Editing a minibinder against an ArsC family transcriptional regulator

The target is an ArsC family transcriptional regulator from Gammaproteobacteria.

Target sequence: MLTVYGIANCDTIKKTKKWLESNSIDFTFHDYKKLGCDAALAAQFVNQFPPDKLINKRGTTWRKLSEEEQQNLDPKSALALIQRETSIIKRPIIHSGDQWLIGYDEGALARLNNP

Starting binder sequence: SSAFVNEMKDVVFDELGVDGPDTMKKAEKAIEKAEKEGNIEILFKLVEDLKKEFPDITEKQVKEAVRKIKEVFKKYFN

Co-folded model of the target and the binder:
Amino acid sequence: MLTVYGIANCDTIKKTKKWLESNSIDFTFHDYKKLGCDAALAAQFVNQFPPDKLINKRGTTWRKLSEEEQQNLDPKSALALIQRETSIIKRPIIHSGDQWLIGYDEGALARLNNP
Amino acid sequence: SSAFVNEMKDVVFDELGVDGPDTMKKAEKAIEKAEKEGNIEILFKLVEDLKKEFPDITEKQVKEAVRKIKEVFKKYFN
């Protein structure tokens, strides 16, 4: 089972869904707006991705953080942050079996489907 | 980016619930142009274009975004 994590009104999520659909790949979409990111899921993300990859520093949510929060970003603070502010999580995150992907990358998606 | 651009980006993205790097770039360009020209209509067109791109945006979200755009615009252009 392939799961795509993100928010529906995001251009990279639209691209990801379109690519998977065009290749007849079934997937579940985990919409943070509806389902959030609970502690268990956040722990998996932090285990798989360093904060610099996991946290979208180019969005409005990052800019609104205090200077202290920005300067003190580490795995522990990222764990708390992504549970509180799911809009800050880099999109998409894709999980299939033991494999995890982050960001829109057609080559990586193709390799995931044809290992 | 200026304070106007940052504050207006916050309004557009927070109220419409949109995201993405291409969407951010498009919005920034429109907001910068609106600031340079002092023309709020550019921002209303941006909201309209985003609603077309993301059909799940509700009329309530559009109305609230427009209201806050007017507030921010008035703050800087009185």
């Amino acid at each position: 089972m392939l799961t795509v994590y993100g928010i529906a009104n995001c251009d990279t999520i639209k691209k990801t869904k379109k690519w998977l659909e065009s290749n007849s790949i079934d997937f579940t979409f985990h919409d943070y707006k509806k389902l959030g990111c609970d502690a268990a899921l956040a722990a998996q993300f932090v285990n798989q991705f360093p904060p610099d990859k996991l946290i979208n520093k180019r969005g409005t949510t990052w800019r609104k953080l205090s200077e202290e929060e920005q300067q003190n970003l580490d795995p522990k603070s990222a764990l708390a942050l992504i549970q509180r502010e799911t809009s800050i999580i880099k999109r998409p995150i894709i999980h299939s079996g033991d494999q995890w992907l982050i960001g829109y990358d057609e080559g990586a998606l193709a390799r995931l489907n044809n290992p | 980016s200026s304070a106007f651009v940052n504050e207006m980006k916050d309004v557009v993205f927070d109220e419409l619930g949109v995201d993405g790097p291409d969407t951010m770039k498009k919005a920034e360009k429109a907001i910068e142009k609106a600031e340079k020209e002092g023309n709020i209509e550019i921002l209303f067109k941006l909201v309209e274009d985003l609603k077309k791109e993301f059909p799940d945006i509700t009329e309530k979200q559009v109305k609230e975004a427009v209201r806050k755009i007017k507030e921010v615009f008035k703050k800087y252009f009185n």

All structures and outcomes here are computed predictions, and none has been measured.

Round 1. What happens when the binder takes V to L at position 18, F to Y at position 54 and D to E at position 56? All three lie in loops. F54 rests against target N9, C10 and K14, while V18 and D56 graze target N9.

Result: The variant is far inferior by the score, and the starting design stays. The model finds no reliable placement on the target. Tyrosine's hydroxyl may fit poorly where F54 sits, though the other edits could also be responsible.

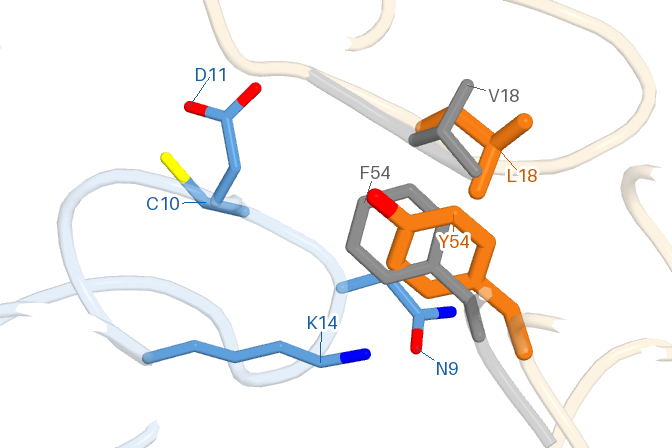
F to Y at position 54 and V to L at position 18 near target N9, C10, D11 and K14, with old side chains gray, new ones orange and target residues blue. Here and below, any dashes link polar atoms that lie close in one sampled model; the discussion ignores those that don't recur across predictions.

Round 2. How does the starting binder respond to K to L at position 9, D to F at position 19 and I to V at position 57? Loop residue D19 forms backbone-to-backbone hydrogen bonds with target N9 and D11, touches C10 and makes a salt bridge with R91. Binder K9, in helix 1, brushes target T60, and loop residue I57 brushes target N9.

Result: Predicted affinity is higher, and all three edits carry forward. F19 keeps the backbone bonds and lies against target I7, C10, K33, S87 and R91. Binder L9 makes only faint contact and V57 nothing steady, while M24 now meets target G59. The ring's broader packing plausibly outweighs the lost salt bridge, although this edit is not tested alone.

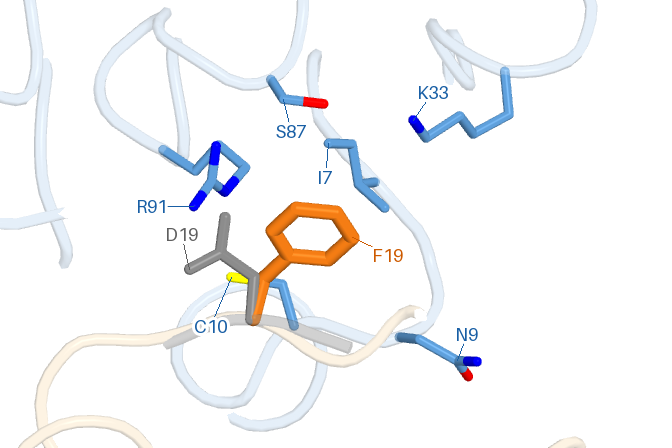
D to F at position 19 among target I7, N9, C10, K33, S87 and R91.

Round 3. What follows from F to G at position 19, M to R at position 24 and D to E at position 56? In the best design so far, F19 covers the patch around target I7 and C10, M24 in helix 2 meets target G59, and D56 skims target N9.

Result: By the model, this variant is far less likely to bind, and it is dropped. No dependable complex emerges. Glycine removes the ring and loosens the loop, which may contribute.

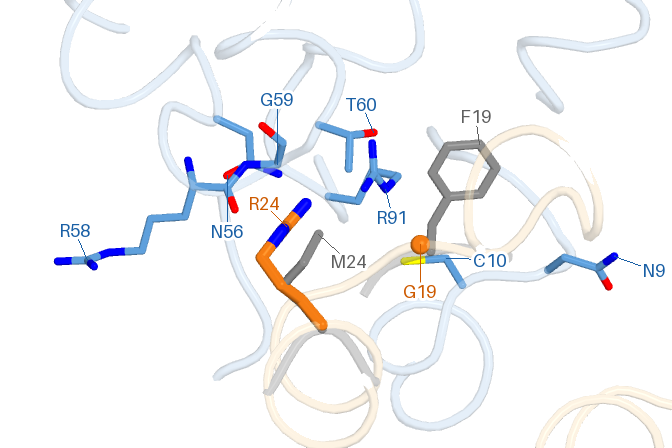
F to G at position 19 and M to R at position 24, overlaid on the earlier pose near target C10, G59 and R91.

Round 4. How do F to H at position 13, D to E at position 14 and D to E at position 22 fare? In binder helix 1, F13 grazes target T60 and D14 pairs with target K64. In helix 2, D22 pairs with target K15 and bonds through its backbone to target D11, whose like charge lies close.

Result: The edits are predicted to impair binding greatly and are not kept. Both glutamates retain the old contacts, and H13 skims target T60 and T61. Binder D10 gains a hydrogen bond to T60, while M24 loses target G59. These modest shifts do not explain so large a drop.

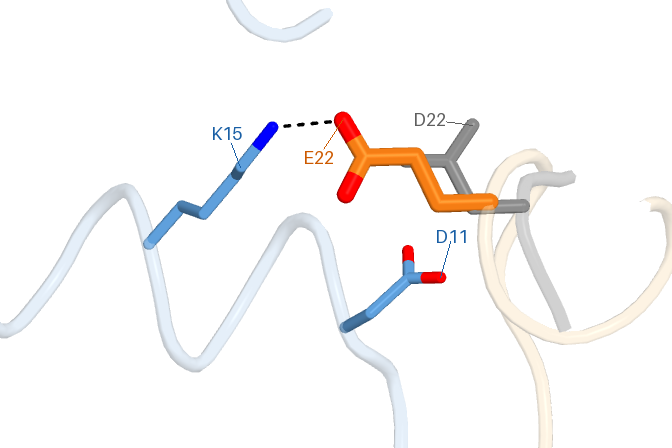
D to E at position 22 beside target D11 and K15.

Round 5. What if F to H at position 13 and D to E at position 14 come with M to Q at position 24? The old binder residues respectively graze target T60, pair with K64 and rest on G59.

Result: The variant is predicted to bind more tightly and becomes the best design so far. Q24 hydrogen bonds to the backbone of target R58. Binder H13 and D10 hydrogen bond to target T60 and join E14 in packing against it, and both acids pair with target K64. F19 loses touch with target K33 and S87. Since round 4 shares the helix 1 edits, the difference lies in gaining Q24, keeping D22, or both. The amide may anchor the binder so that polar groups settle around T60.

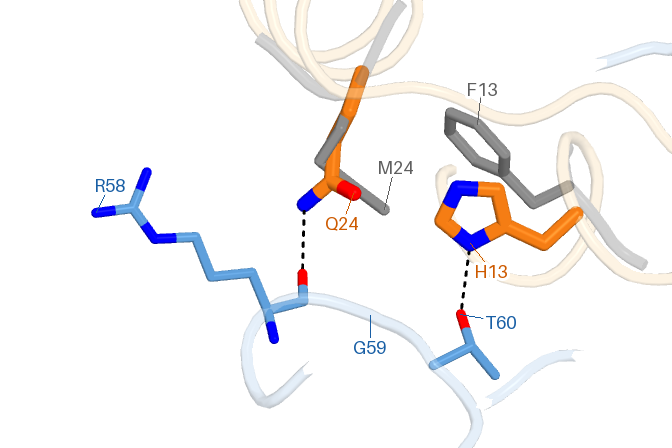
M to Q at position 24 and F to H at position 13 beside target R58, G59 and T60.

Round 6. What comes of F to M at position 19, D to Y at position 22 and Q to E at position 24? Binder F19 lies against target I7 and C10, D22 pairs with target K15, and Q24 bonds to target R58.

Result: Predicted affinity is much lower, so the edits are discarded. The binder cannot be placed with confidence. Losing the ring at 19, the charge at 22 or the hydrogen bond donor at 24 could each matter.

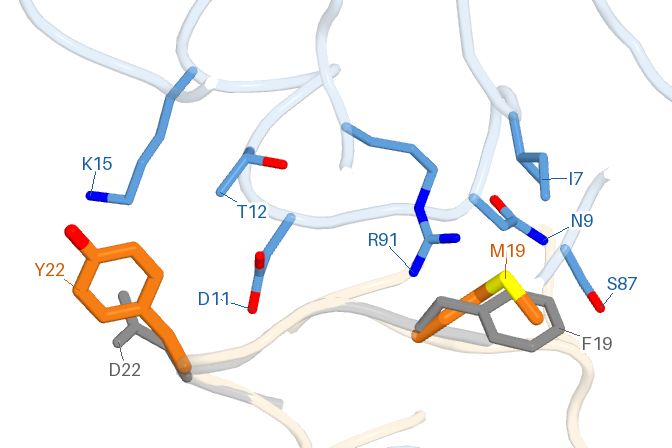
F to M at position 19 and D to Y at position 22 near target I7, D11, K15 and R91.

Round 7. What is the effect of N to Y at position 6, G to H at position 20 and E to D at position 53? Binder N6 in helix 1 and E53 in helix 3 bond through their backbones to target R63 and K14, respectively. Loop residue G20 skims target C10, D11 and R91.

Result: This combination is far inferior by the score and is set aside. Its bound position is uncertain. Histidine may crowd a spot where glycine lets the loop approach the target.

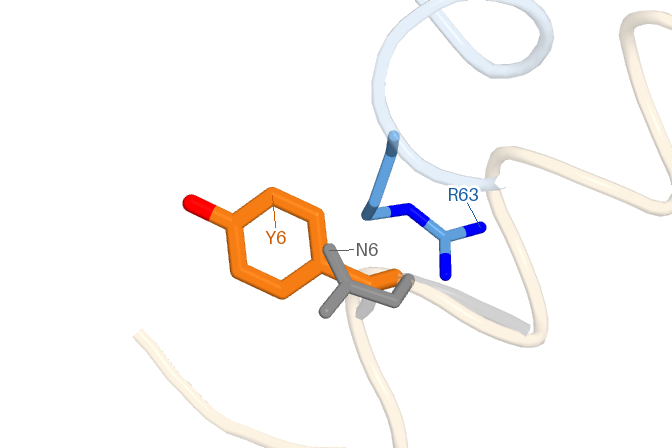
N to Y at position 6, overlaid on the earlier pose beside target R63.

Round 8. How does the binder do with V to I at position 18, F to D at position 19 and Q to E at position 24? The old residues respectively brush target N9, cover I7 and C10, and bond to the R58 backbone.

Result: It is predicted to bind far more weakly, and nothing carries forward. I18 rests on target N9, and D19 regains the salt bridge to target R91 but leaves I7. E24 loses the R58 bond, probably because a carboxylate cannot donate to a backbone carbonyl. Links from binder N6, D10 and H13 to target R63, K64 and T60, respectively, also disappear.

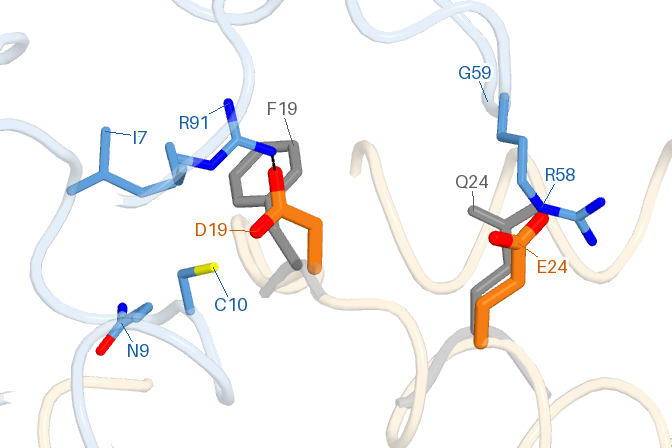
F to D at position 19 and Q to E at position 24 near target I7, C10, R58 and R91.

Round 9. What do E to D at position 15, D to E at position 22 and E to N at position 41 do? Binder E15 in helix 1 and E41 in helix 3 have no lasting target contact. D22 pairs with target K15 and bonds through its backbone to target D11.

Result: The variant is superior by the score and becomes the best design so far. E22 makes the same contacts as D22, and D15 and N41 stay off the target, so the contacts do not explain the gain. E22 also appears in round 4, which shows that an edit in a losing set need not be harmful everywhere.

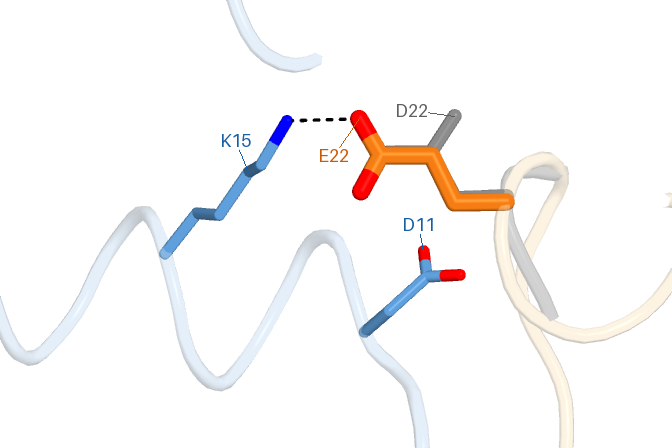
D to E at position 22 with target D11 and K15.

Round 10. What happens with N to E at position 6, G to E at position 17 and T to D at position 23? Binder N6 leans on target R63, and loop residue G17 grazes target N9. T23, in helix 2, hydrogen bonds to target D11 through both backbone and side chain.

Result: The model rates binding far less likely, and the edits are dropped. It offers no trustworthy complex. Replacing the threonine hydroxyl with a carboxylate may turn a bond to target D11 into repulsion.

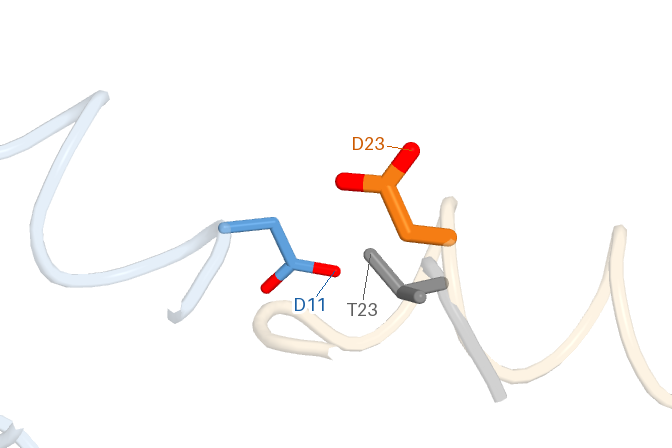
T to D at position 23, overlaid on the earlier pose beside target D11.

Round 11. How about D to T at position 10, F to Y at position 54 and D to I at position 56? Binder D10 bonds to target T60 and pairs with R63 and K64. F54 lies against target N9, C10, D11 and K14, and D56 brushes N9.

Result: Predicted affinity is far lower, and the best design so far stands. No bound arrangement is convincing. Threonine cannot keep the salt bridges, and Y54 is again a suspect, as in round 1.

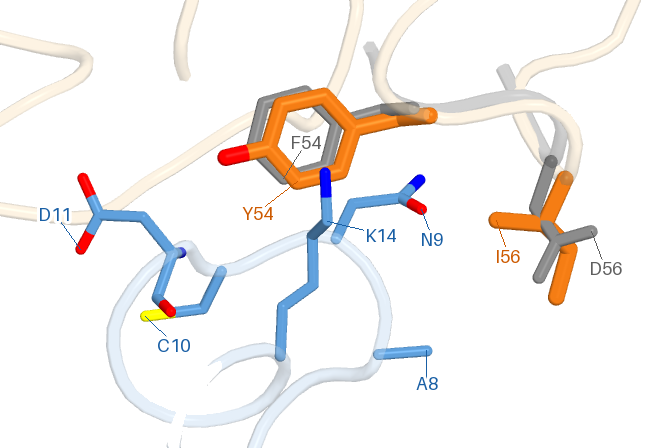
F to Y at position 54 and D to I at position 56 near target A8, N9, C10, D11 and K14.

Round 12. What results from P to M at position 21, Q to W at position 24 and V to Q at position 57? Binder P21, in helix 2, sits against target T12, Q24 bonds to target R58, and V57 skims target N9.

Result: The edits are predicted to impair binding severely and are rejected. The model cannot settle on a placement. Proline may help shape the start of the helix, and tryptophan may be too bulky beside the target loop.

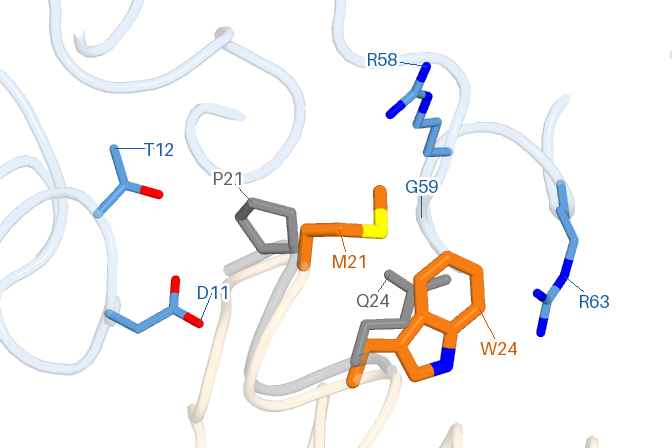
P to M at position 21 and Q to W at position 24 near target T12, R58 and G59.

Round 13. How do E to D at position 14, F to N at position 19 and Q to E at position 24 perform? Binder E14 touches target T60 and pairs with K64, F19 covers target I7 and C10, and Q24 bonds to target R58.

Result: By the score, the variant is far inferior, and it is not kept. D14 holds target K64 but leaves T60, N19 keeps its backbone bonds but leaves target I7, and E24 only grazes R58. As in round 8, binder D10 loses K64 and H13 loses its bond to T60, suggesting that these contacts depend on position 19, position 24 or both.

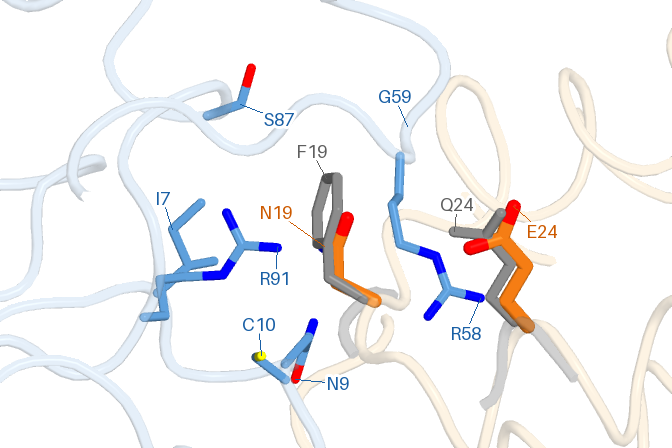
F to N at position 19 and Q to E at position 24 near target I7, C10, R58 and G59.

Round 14. What follows from F to H at position 19, E to D at position 53 and F to R at position 54? Both binder rings touch target C10, with F19 also on I7 and F54 on N9, D11 and K14. The E53 backbone bonds to target K14.

Result: Binding is predicted to be much weaker, so the edits go no further. There is no reliable complex to inspect. Polar replacements probably make poor substitutes for the nonpolar rings around C10.

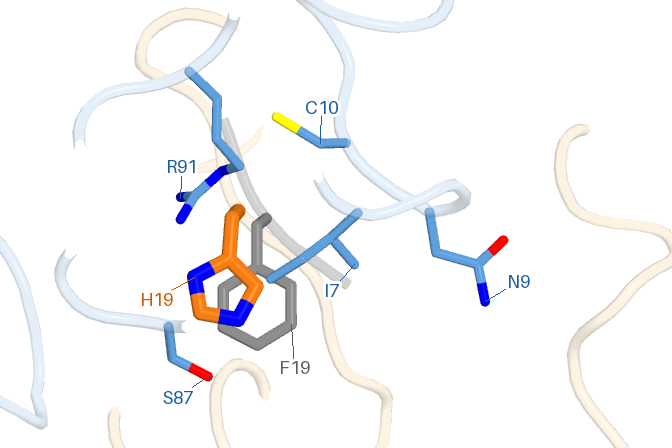
F to H at position 19, overlaid on the earlier pose near target I7, C10 and R91.

Round 15. What about F to R at position 19, E to R at position 53 and F to R at position 54? Again, the binder rings lie around target C10 and the E53 backbone meets target K14.

Result: This variant is far less likely to bind, by the model, and is discarded. Its position is unresolved. Besides removing both rings, the edits add positive charge that target K14 and R91 may repel.

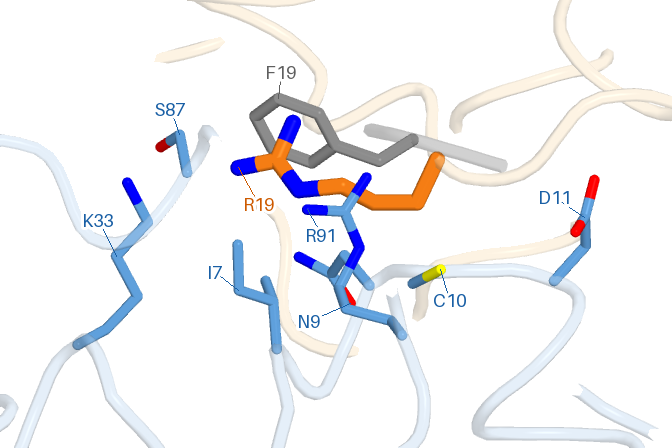
F to R at position 19, overlaid on the earlier pose near target I7, C10, K33 and R91.

Round 16. How does the binder respond to N to D at position 6, E to Q at position 22 and Q to I at position 24? The old residues respectively lean on target R63, pair with K15 and bond to R58.

Result: Its predicted affinity is much lower, and the edits are left behind. The binder docks differently, with Q22 bonding to target S24 and D26, while binder D6 and I24 make no steady contact. Losing the salt bridge and the R58 bond may make the original site less favorable.

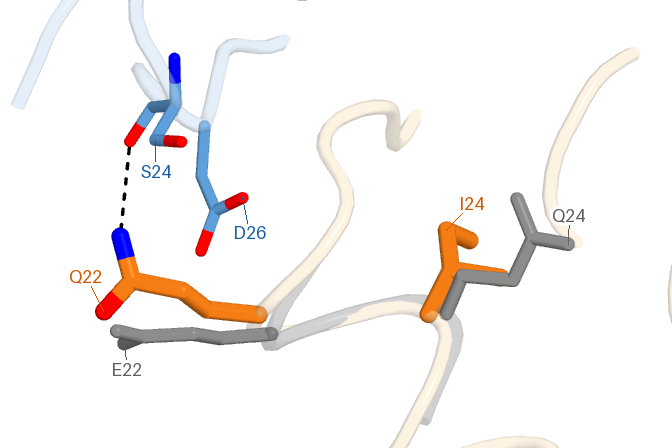
E to Q at position 22 and Q to I at position 24, with the old binder overlaid on the new pose near target S24 and D26.

Round 17. What is the effect of D to I at position 10, E to D at position 14 and F to M at position 54? Both binder acids touch target T60 and pair with K64, and D10 also pairs with target R63. F54 covers target N9, C10, D11 and K14.

Result: The set is far inferior by the score and is dropped. No credible placement appears. Isoleucine can supply none of the polar bonds of D10, a likely cost, though the shorter acid and lost ring may contribute.

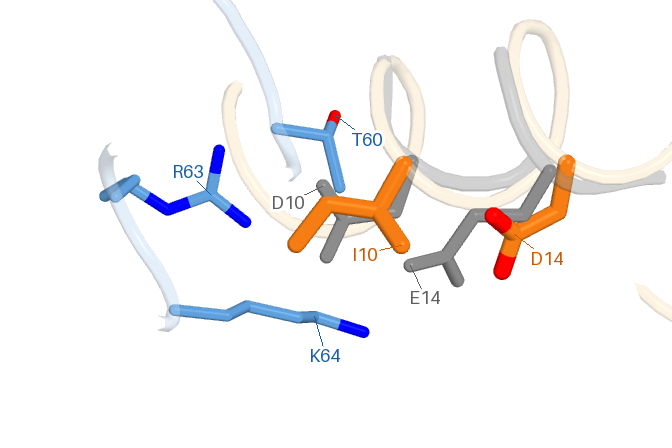
D to I at position 10 and E to D at position 14, overlaid on the earlier pose near target T60, R63 and K64.

Round 18. What comes of H to F at position 13, V to I at position 18 and F to D at position 19? Binder H13 bonds to target T60, V18 brushes target N9, and F19 covers target I7 and C10.

Result: The variant is predicted to bind far more weakly and is rejected. F13 has no lasting contact, I18 still only brushes N9, and D19 trades I7 packing for a salt bridge to target R91. Binder F54 also loses target D11. The salt bridge apparently does not repay these losses.

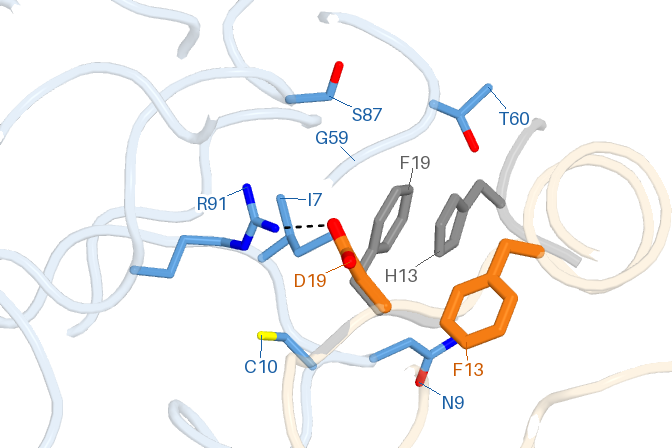
F to D at position 19 and H to F at position 13 near target I7, C10, T60 and R91.

Round 19. What if H to F at position 13 and F to D at position 19 come with F to L at position 44? Binder H13 holds target T60 and F19 lies on target I7 and C10, while F44, in helix 3, has no steady target contact.

Result: These edits are predicted to impair binding greatly and are not kept. D19 again pairs with target R91 and leaves I7, F13 only grazes T60, and L44 stays off the target. Binder D10 loses its hydrogen bond to T60, and E14 its packing there. The parallel with round 18 points to the shared edits without separating them.

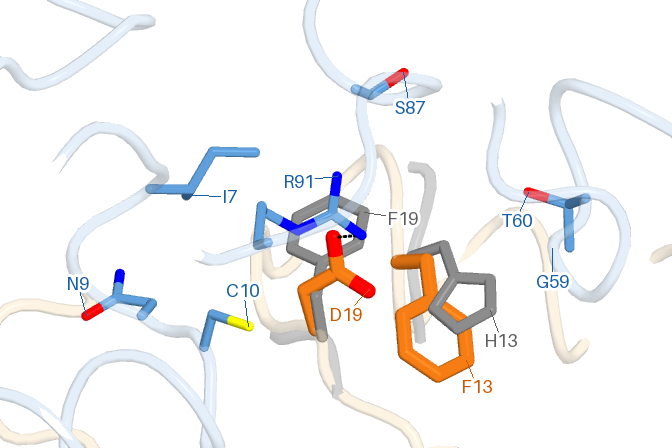
F to D at position 19 and H to F at position 13 with target I7, N9, C10, T60 and R91.

The overall best is the round 9 design, which combines the edits of rounds 2, 5 and 9 and is far superior to the start by the score. Its interface is predicted with confidence.

Final binder sequence: SSAFVNEMLDVVHEDLGVFGPETQKKAEKAIEKAEKEGNINILFKLVEDLKKEFPDVTEKQVKEAVRKIKEVFKKYFN

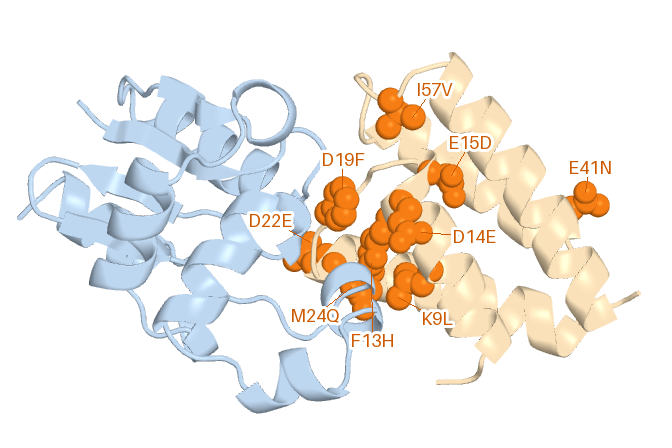
The whole final complex, with the target pale blue, the binder pale orange and side chains that differ from the start as orange spheres.

What does this target want from a binder? Because edits come in groups, each preference is an inference. The predictions favor nonpolar rings around target C10: binder F19 reaching target I7 while its backbone bonds to N9 and D11, and binder F54 against target N9, C10, D11 and K14. On helix 1, they favor acids at positions 10 and 14 facing the positive patch of target R63 and K64, with a hydrogen bonding side chain such as H13 beside target T60.

On helix 2, the favored design has P21 against target T12, an acid at position 22 for target K15, the T23 hydroxyl for target D11, and a neutral donor such as Q24 for the backbone of target R58. The predictions argue against combinations that replace either ring, even to gain a salt bridge with target R91, strip the charge from binder position 10 or 22, or put an acid at position 23 or 24.